# Changes to an antibody Fv directed at a Kibdelosporangium DUF1330 domain-containing protein

Target sequence: MSAYLLVEAKVRDESAVPAYNVLAARSIAQYDGRYLVRGASAEAENGEPLPSDQVVGVIEFPSMARLKQWHRSPEYAEAMAVRDRAVDVRLLFVDGNV

Starting heavy (HC) and light (LC) variable domains, each numbered sequentially: VH: EVQLQQSGAEIVRSGASVKLSCAASGFTSNIILIHWVKQRPEQGLEWIGWILISQGVTAYAPKFQGKATMTADTSSNTAYLQLSRLTSEDTAVYFCNGLDLTSRKLDETYWGQGTTLTVSS VL: DVLMTQTPLSLPVSLGDQASISCRSSQSLVFSNGYTALEWYLQKPGQSPKLLIYKVSERASGVPDRFSGSGSGTDFTLKISRVEAEDLGVYYCFQLFGTSWTFGGGTKLEIK

Structure prediction before any mutation:
């Protein structure tokens, strides 16, 4: 049913981060996404610790199809154009139907 | 060549409003973030807020909410700062600072020349 | 709001001297990922501010290596190893932590 966008991000240029966050959040909302976790630190219980300069996000979408529509959307394209300046990021798309 | 050209000096009566401009040219993209900064005579710098020209999205310092209104014209790549209910405390030089959010040069920013606003009684 | 306190307010020097300017924030400027949101600007008389240092210690393009920034948490320092005439003006620290970004009060570097 739900799909999840997992975000691992490290600030690259804070002066760009607020604008990127607004653009990304507006695009997510237009595709029925909602933030469950917004830019939090995470602790590793075991294994390699997360880099101290990384934060995590979790965004729920109604489906994997809707998540992928968002990702290729014109609304997200403007956010993506500024993303490399604002943050170093890894995005994971997780299907919640399993 | 990247430039931010600000509007000319203004003398305006107390209680009125004024609209200052900052025209961007020479940027390689239209995703330009403009900051507005105030400097009162013989005082330091104060950050007013930022506007993203392409979308008109803004954020304001709390001190300037209700005082300042930022707008933009995407066709002319121009940001505007409107100041309302002017008092002598609004007498200052107002600078704009711009950066191309698509640039990977993290130190690449540009300043306008500043606009002097004088508020008379 | 994050309060930025600069010291000294005025710093008279002779050309060739070392200069040191301090900036203290009322709270940590470190994000959870370690990024520290602290910049330094120089404003020469009659001019717009110019970025000198970003991310505490990174020199902006074209800034001479006699400028260096250091610090962590709440305490930051800008050093000029050998002051030259073009270095004179007012120096500001600037924090980009949180939602309300603020400048320090400024330090005037001048010839004694």
């Amino acid at each position: 049913m739900s799909a999840y966008l997992l975000v691992e991000a490290k600030v690259r240029d804070e002066s760009a981060v607020p604008a990127y966050n607004v653009l990304a959040a507006r695009s997510i909302a237009q595709y029925d996404g909602r933030y469950l976790v917004r830019g939090a630190s995470a602790e590793a219980e075991n294994g390699e610790p997360l880099p101290s300069d990384q934060v995590v996000g979790v965004i729920e979408f109604p489906s994997m199809a809707r998540l992928k529509q968002w990702h290729r959307s014109p609304e997200y394209a403007e956010a993506m154009a500024v993303r490399d300046r604002a943050v170093d990021v890894r995005l994971l798309f997780v299907d919640g139907n399993v | 060549e990247v430039q931010l050209q600000q509007s000319g000096a203004e003398i305006v009566r107390s209680g009125a409003s004024v609209k200052l401009s900052c025209a961007a040219s020479g940027f390689t993209s239209n995703i330009i973030l403009i900051h507005w900064v105030k400097q009162r005579p013989e005082q330091g710098l104060e950050w007013i807020g930022w506007i993203l020209i392409s979308q008109g999205v803004t954020a304001y310092a709390p001190k300037f909410q209700g005082k300042a209104t930022m707008t933009a014209d995407t066709s002319s790549n121009t940001a505007y700062l409107q100041l309302s209910r002017l008092t002598s405390e609004d007498t200052a030089v107002y600078f704009c600072n711009g950066l191309d959010l698509t640039s990977r040069k993290l130190d690449e920013t540009y300043w306008g020349q500043g606009t002097t606003l004088t508020v008379s009684s | 709001d994050v309060l930025m306190t600069q010291t000294p307010l005025s710093l008279p020097v002779s050309l060739g001297d070392q200069a040191s300017i301090s900036c203290r924030s009322s709270q940590s400027l470190v994000f959870s990922n370690g990024y520290t949101a602290l910049e330094w600007y120089l404003q020469k008389p009659g001019q717009s501010p110019k970025l000198l240092i970003y991310k505490v210690s990174e020199r902006a393009s074209g800034v001479p290596d006699r400028f260096s920034g250091s610090g962590s948490g709440t305490d930051f320092t800008l050093k000029i190893s050998r002051v030259e005439a073009e270095d004179l003006g007012v120096y500001y620290c600037f924090q980009l932590f949180g939602t309300s970004w603020t400048f320090g009060g400024g330090t005037k570097l001048e010839i004694k």

All structures and binding effects described here were computed, and none has been tested experimentally.

## L to I at HC position 101

The candidate with L to I at HC position 101 was predicted to associate less readily than the parent sequence. Leucine had rested against target A16 and V82, whereas isoleucine yielded no reliable complex. Branching nearer the backbone may have suited this hydrophobic site poorly.

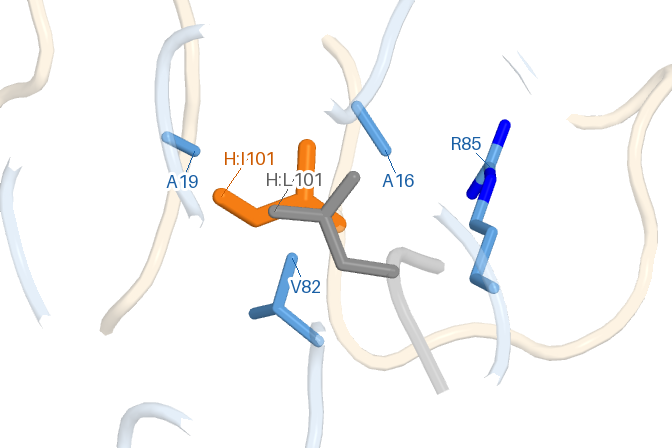
HC L to I at position 101 beside target A16, V82 and R85, with the old side chain gray, the new one orange and target residues blue. Dashes in these pictures mark polar contacts in a single prediction; the text goes by what most predictions agree on, which may be fewer bonds.

## F to Y at LC position 31

Changing F to Y at LC position 31 left modeled binding about as it was. The ring had lain against target E14. Tyrosine hydrogen-bonded to that residue and touched target V11 and D53, but these contacts brought no evident advantage, and the change was set aside.

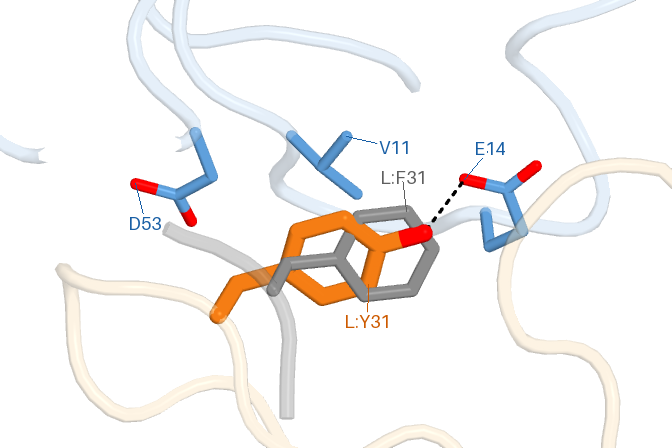
LC F to Y at position 31 near target V11, E14 and D53, with the old binder superimposed on the new pose.

## L to I at HC position 99, L to Q at HC position 101 and Y to N at LC position 35

These three changes made a worse predicted binder, with no dependable pose. Previously, HC L99 had contacted target R85, HC L101 target A16 and V82, and LC Y35 target V11 and E14. Lost hydrophobic surface was a plausible cause, although no single change could be blamed.

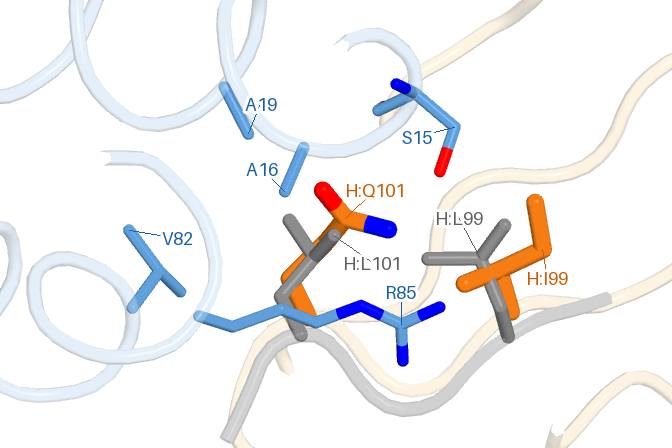
HC L to I at position 99 and L to Q at position 101 near target A16, V82 and R85.

## L to E at HC position 106

Introducing L to E at HC position 106 left predicted binding essentially intact. Leucine had touched target R12 and D13, and glutamate kept only R12. HC R104 gained a salt bridge to target D88, and backbone hydrogen bonds formed with target R12 and R85. However, HC S54 and Q55 lost their hydrogen bonds, perhaps offsetting the gains. The change was not retained.

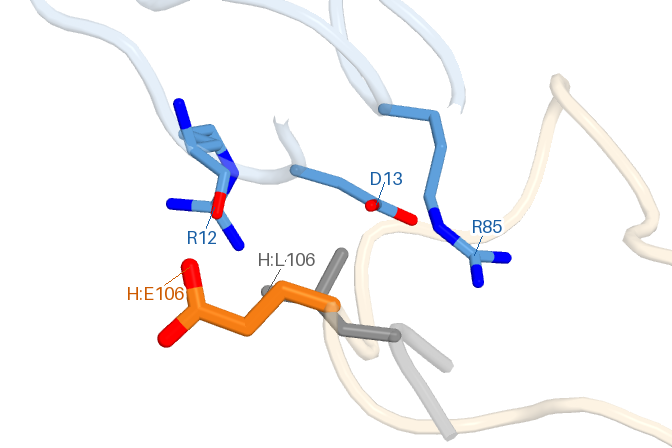
HC L to E at position 106 near target R12, D13 and R85.

## L to N at LC position 96

The change of L to N at LC position 96 hurt computed binding. Leucine had sat against target E14 and S15, and the asparagine candidate could not be placed with confidence, suggesting a need for nonpolar contact there.

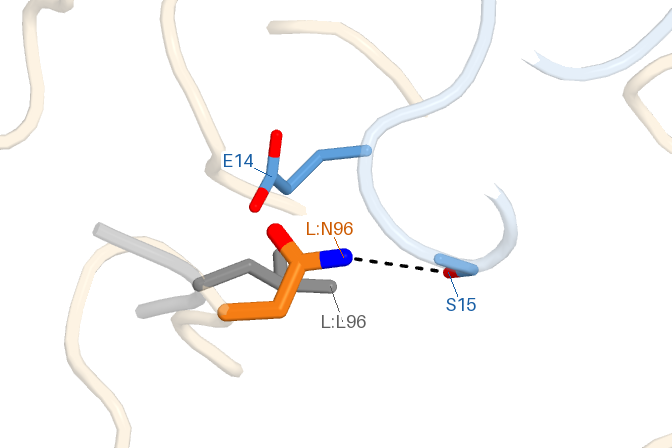
LC L to N at position 96 beside target E14 and S15.

## D to T at HC position 100

With D to T at HC position 100, the Fv was expected to associate less readily. Aspartate had made a backbone hydrogen bond with target R85, while threonine gave no trustworthy pose. The lost negative charge or an altered CDR-H3 shape might have been responsible.

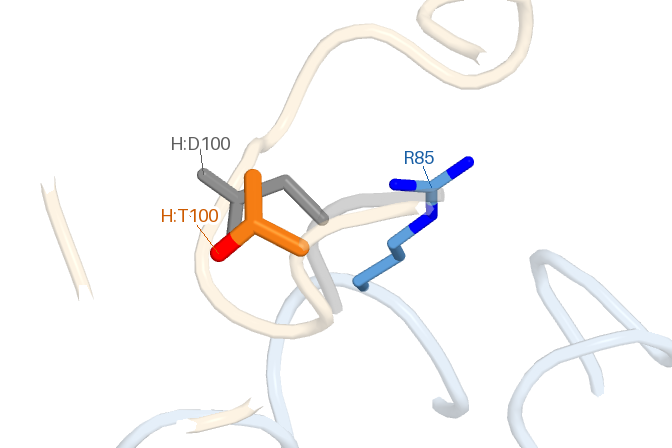
HC D to T at position 100 beside target R85.

## L to Y at HC position 101

Changing L to Y at HC position 101 greatly weakened modeled binding, and no credible complex emerged. The large, hydroxyl-bearing ring probably could not fit where leucine had met target A16 and V82.

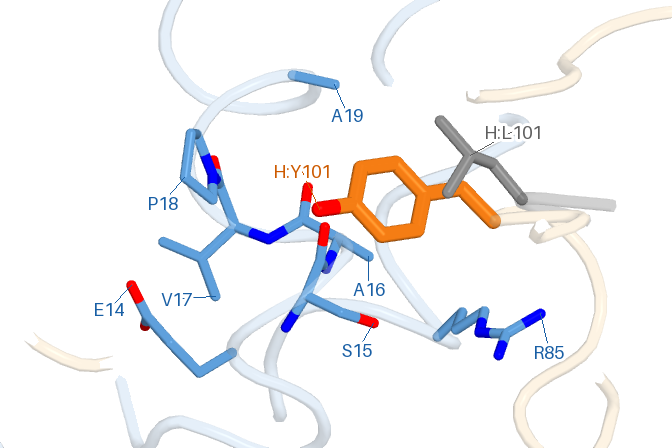
HC L to Y at position 101, overlaid on the earlier pose near target A16, A19 and R85.

## I to H at HC position 31, F to Y at LC position 31 and S to E at LC position 32

This combination produced a better predicted binder and became the parent sequence. HC H31 extended isoleucine's contact with target V82 to A81, and LC Y31 added a hydrogen bond to target E14. LC position 32 shifted from grazing target S52 and V55 to grazing G39, A40 and S41. HC S54 lost its bond to target E78, and HC T102 its contact with A81. Tyrosine alone had been neutral, so the gain presumably involved at least one of the other changes.

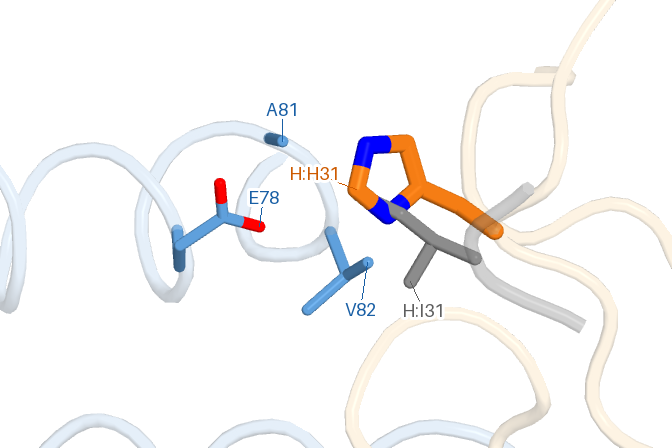
HC I to H at position 31 near target E78, A81 and V82.

## L to E at HC position 106 alongside HC H31, LC Y31 and LC E32

Introducing L to E at HC position 106 now raised predicted binding, and the change was carried forward. Both residues lay against target R12, whose positive charge should suit glutamate. HC L101 gained contact with target R85 and HC R104 with D84, while HC Q55 left E78. Given the earlier neutral result, the benefit apparently depended on the surrounding sequence.

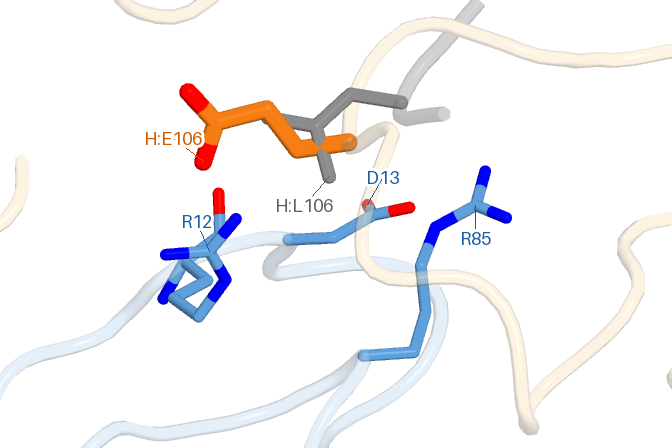
HC L to E at position 106 in the updated parent sequence, near target R12, D13 and R85.

## L to V at HC position 101, D to Q at HC position 107 and K to F at LC position 55

Together these changes severely hurt computed binding and left the pose unresolved. HC L101 had contacted target A16, V82 and R85, and HC D107 had only skimmed R85. LC K55 had touched target R12 and hydrogen-bonded to its backbone, which a phenylalanine side chain cannot do. Valine's branching recalled the isoleucine candidate, but the effects were not separable.

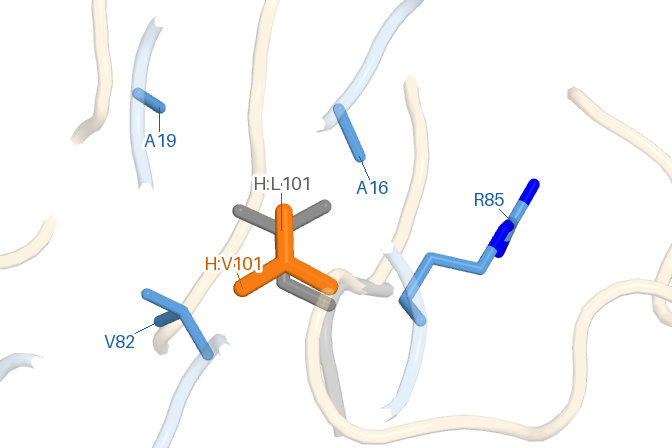
HC L to V at position 101, overlaid on the earlier pose near target A16, V82 and R85.

## E to L at HC position 106, N to F at LC position 33 and Y to L at LC position 35

This candidate was predicted to associate about as readily as the parent sequence, which was kept. HC L106 touched target D13 as well as R12. LC F33 added target V11 to asparagine's contact with V55, while LC L35 held V11 but lost E14. HC L101 and R104 gave up their recently gained contacts, so gains and losses may have balanced.

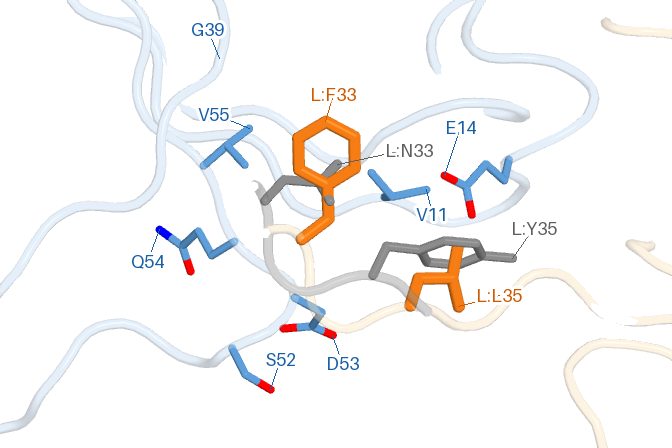
LC N to F at position 33 and Y to L at position 35 near target V11, E14 and V55.

## N to S at LC position 33

Changing N to S at LC position 33 greatly strengthened modeled binding, giving a new parent sequence. Asparagine had pressed against target V55, whereas serine only brushed V11, E14, S52, D53 and V55. The gains appeared elsewhere: LC E32 hydrogen-bonded to target S41, LC Y35 reached D13, and HC K105 formed a backbone hydrogen bond with R85. The smaller residue may have let neighboring loops settle more favorably.

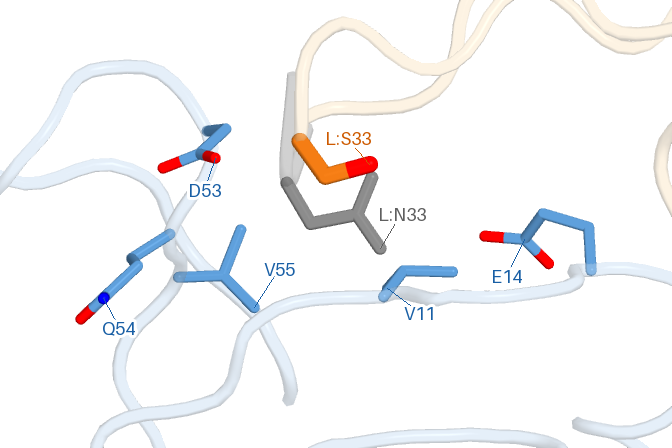
LC N to S at position 33 near target V11, E14, D53 and V55.

## L to N at LC position 96 alongside LC S33

In this background, L to N at LC position 96 gave a worse predicted binder. Asparagine retained contact with target E14 and hydrogen-bonded to S15, seemingly a poor exchange for leucine's packing. LC E39 also came close to the like-charged target D13, and LC Y35 lost its contact with that residue.

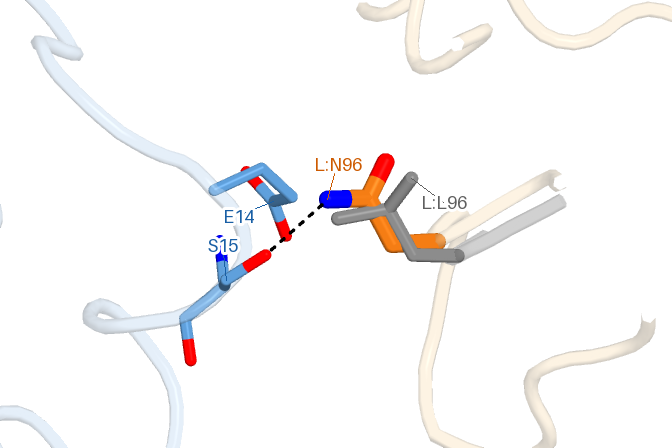
LC L to N at position 96 in the updated parent sequence, beside target E14 and S15.

## L to F at HC position 101, S to R at LC position 33 and Y to F at LC position 35

Introducing these changes sharply lowered predicted binding. HC F101 added contact with target A19 but lost leucine's backbone hydrogen bond to R85. LC R33 replaced serine's faint contacts with a salt bridge to target E14 and packing against V55. LC F35, lacking a hydroxyl, lost the bond to the E14 backbone and exchanged target V11 and D13 for D53. The lost hydrogen bonds may have outweighed the additions, although individual contributions remained unknown.

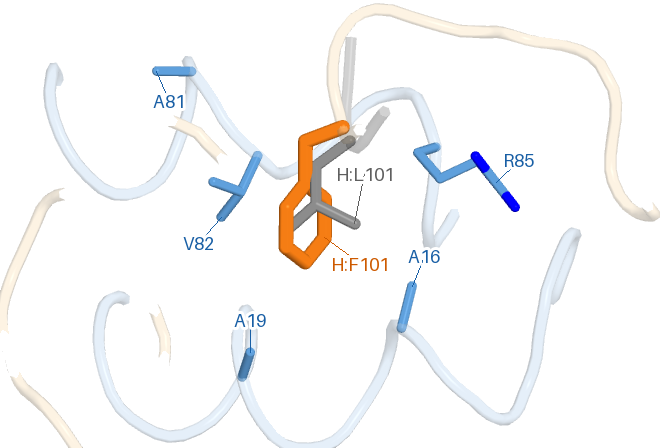
HC L to F at position 101 among target A16, A19, V82 and R85.

## W to Y at LC position 101

The change of W to Y at LC position 101 hurt computed binding. Tryptophan had covered target S15 and P18, while the smaller ring scarcely reached P18. LC Y35 and K55 also lost their hydrogen bonds to the target backbone, suggesting that the broad indole helped seat the LC.

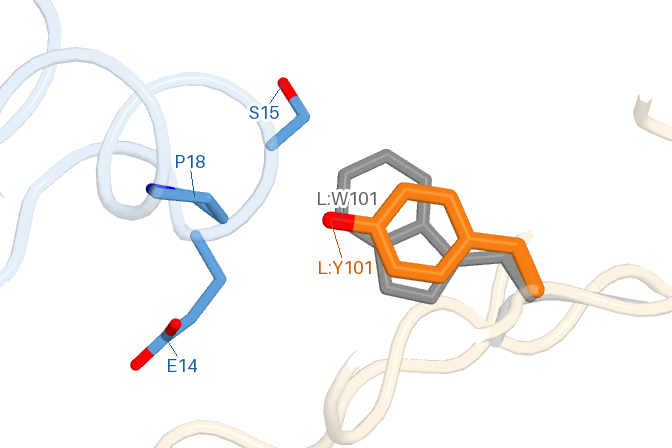
LC W to Y at position 101 near target S15 and P18.

## S to D at LC position 33

With S to D at LC position 33, the Fv was expected to associate far less readily. Aspartate lay against target D53 and Q54, where serine had made only glancing contacts. Repulsion from the acidic D53 and nearby E14 was a likely cause. HC E106 also lost its backbone hydrogen bond with target R85.

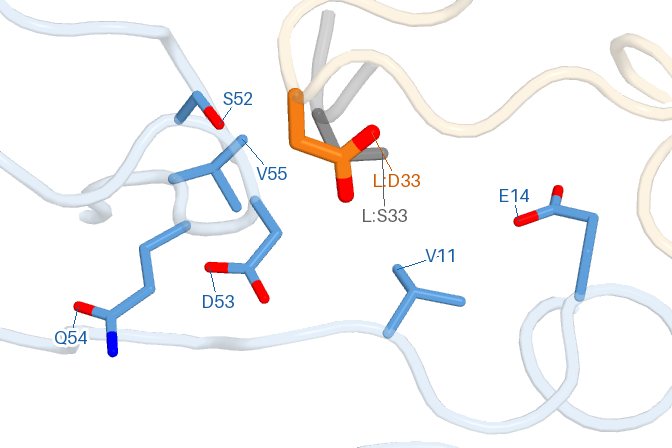
LC S to D at position 33 near target E14, D53 and Q54.

## L to Q at LC position 96

Changing L to Q at LC position 96 weakened modeled binding. Like asparagine, glutamine touched target E14 and traded packing against S15 for a hydrogen bond. Contacts from HC L52 to target V82 and LC Y35 to D13 disappeared. The two amides thus pointed to a preference for leucine's nonpolar surface.

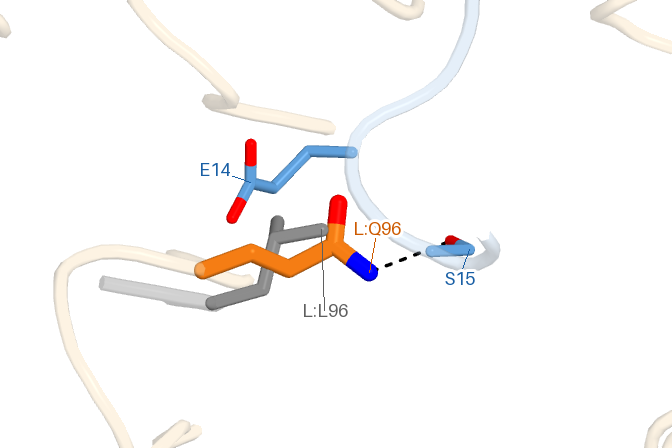
LC L to Q at position 96 beside target E14 and S15.

## H to M at HC position 31, L to R at HC position 33 and W to M at HC position 50

These changes made a far worse predicted binder, without a reliable pose. HC H31 had contacted target A81 and V82, HC W50 had covered P18 and A19, and HC L33 had lightly touched S15, A16 and A19. Removing the indole or placing a charge against this largely nonpolar helix could each have contributed.

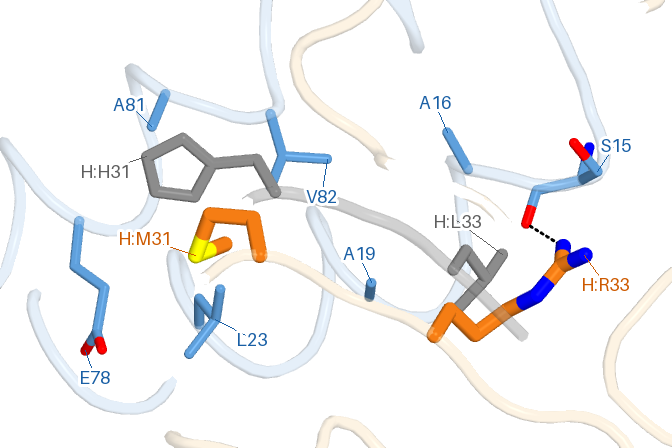
HC H to M at position 31 and L to R at position 33 near target A16, A19, A81 and V82.

## The final design and the target's preferences

The best design carried I to H at HC position 31, L to E at HC position 106, and F to Y, S to E and N to S at LC positions 31, 32 and 33. It was predicted to bind far better than the starting Fv, through a confidently modeled interface.

Final sequence: VH: EVQLQQSGAEIVRSGASVKLSCAASGFTSNHILIHWVKQRPEQGLEWIGWILISQGVTAYAPKFQGKATMTADTSSNTAYLQLSRLTSEDTAVYFCNGLDLTSRKEDETYWGQGTTLTVSS VL: DVLMTQTPLSLPVSLGDQASISCRSSQSLVYESGYTALEWYLQKPGQSPKLLIYKVSERASGVPDRFSGSGSGTDFTLKISRVEAEDLGVYYCFQLFGTSWTFGGGTKLEIK

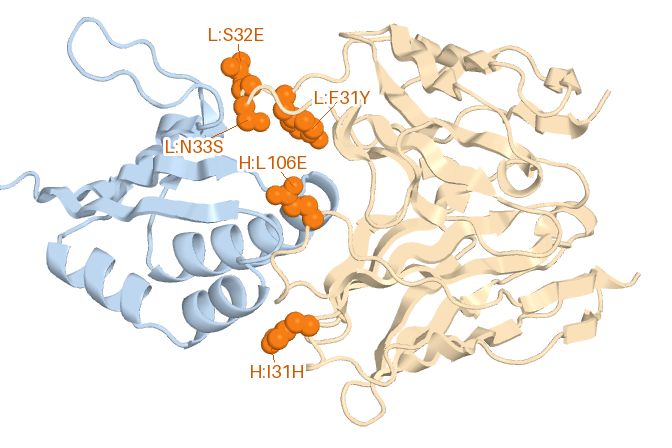
The final complex, with the target pale blue, the binder pale orange and side chains differing from the start as orange spheres.

Against the target's helices, the predictions favored nonpolar side chains of particular shapes: leucine at HC position 101 on A16 and V82, leucine at LC position 96 on E14 and S15, and tryptophan at LC position 101 on S15 and P18. HC W50 and H31 extended this surface, although neither was tested alone.

At the target's charged loops, the models favored aspartate at HC position 100 near R85 and, depending on context, glutamate at HC position 106 against R12. HC R104 paired with target D84 and D88, while LC Y35 and K55 bonded to the target backbone. LC position 33 did best with a small, uncharged serine.

The predictions argued against isoleucine or aromatic rings at HC position 101, amides at LC position 96, a smaller ring at LC position 101, and negative charge at LC position 33. An added hydrogen bond or salt bridge did not by itself ensure stronger predicted binding.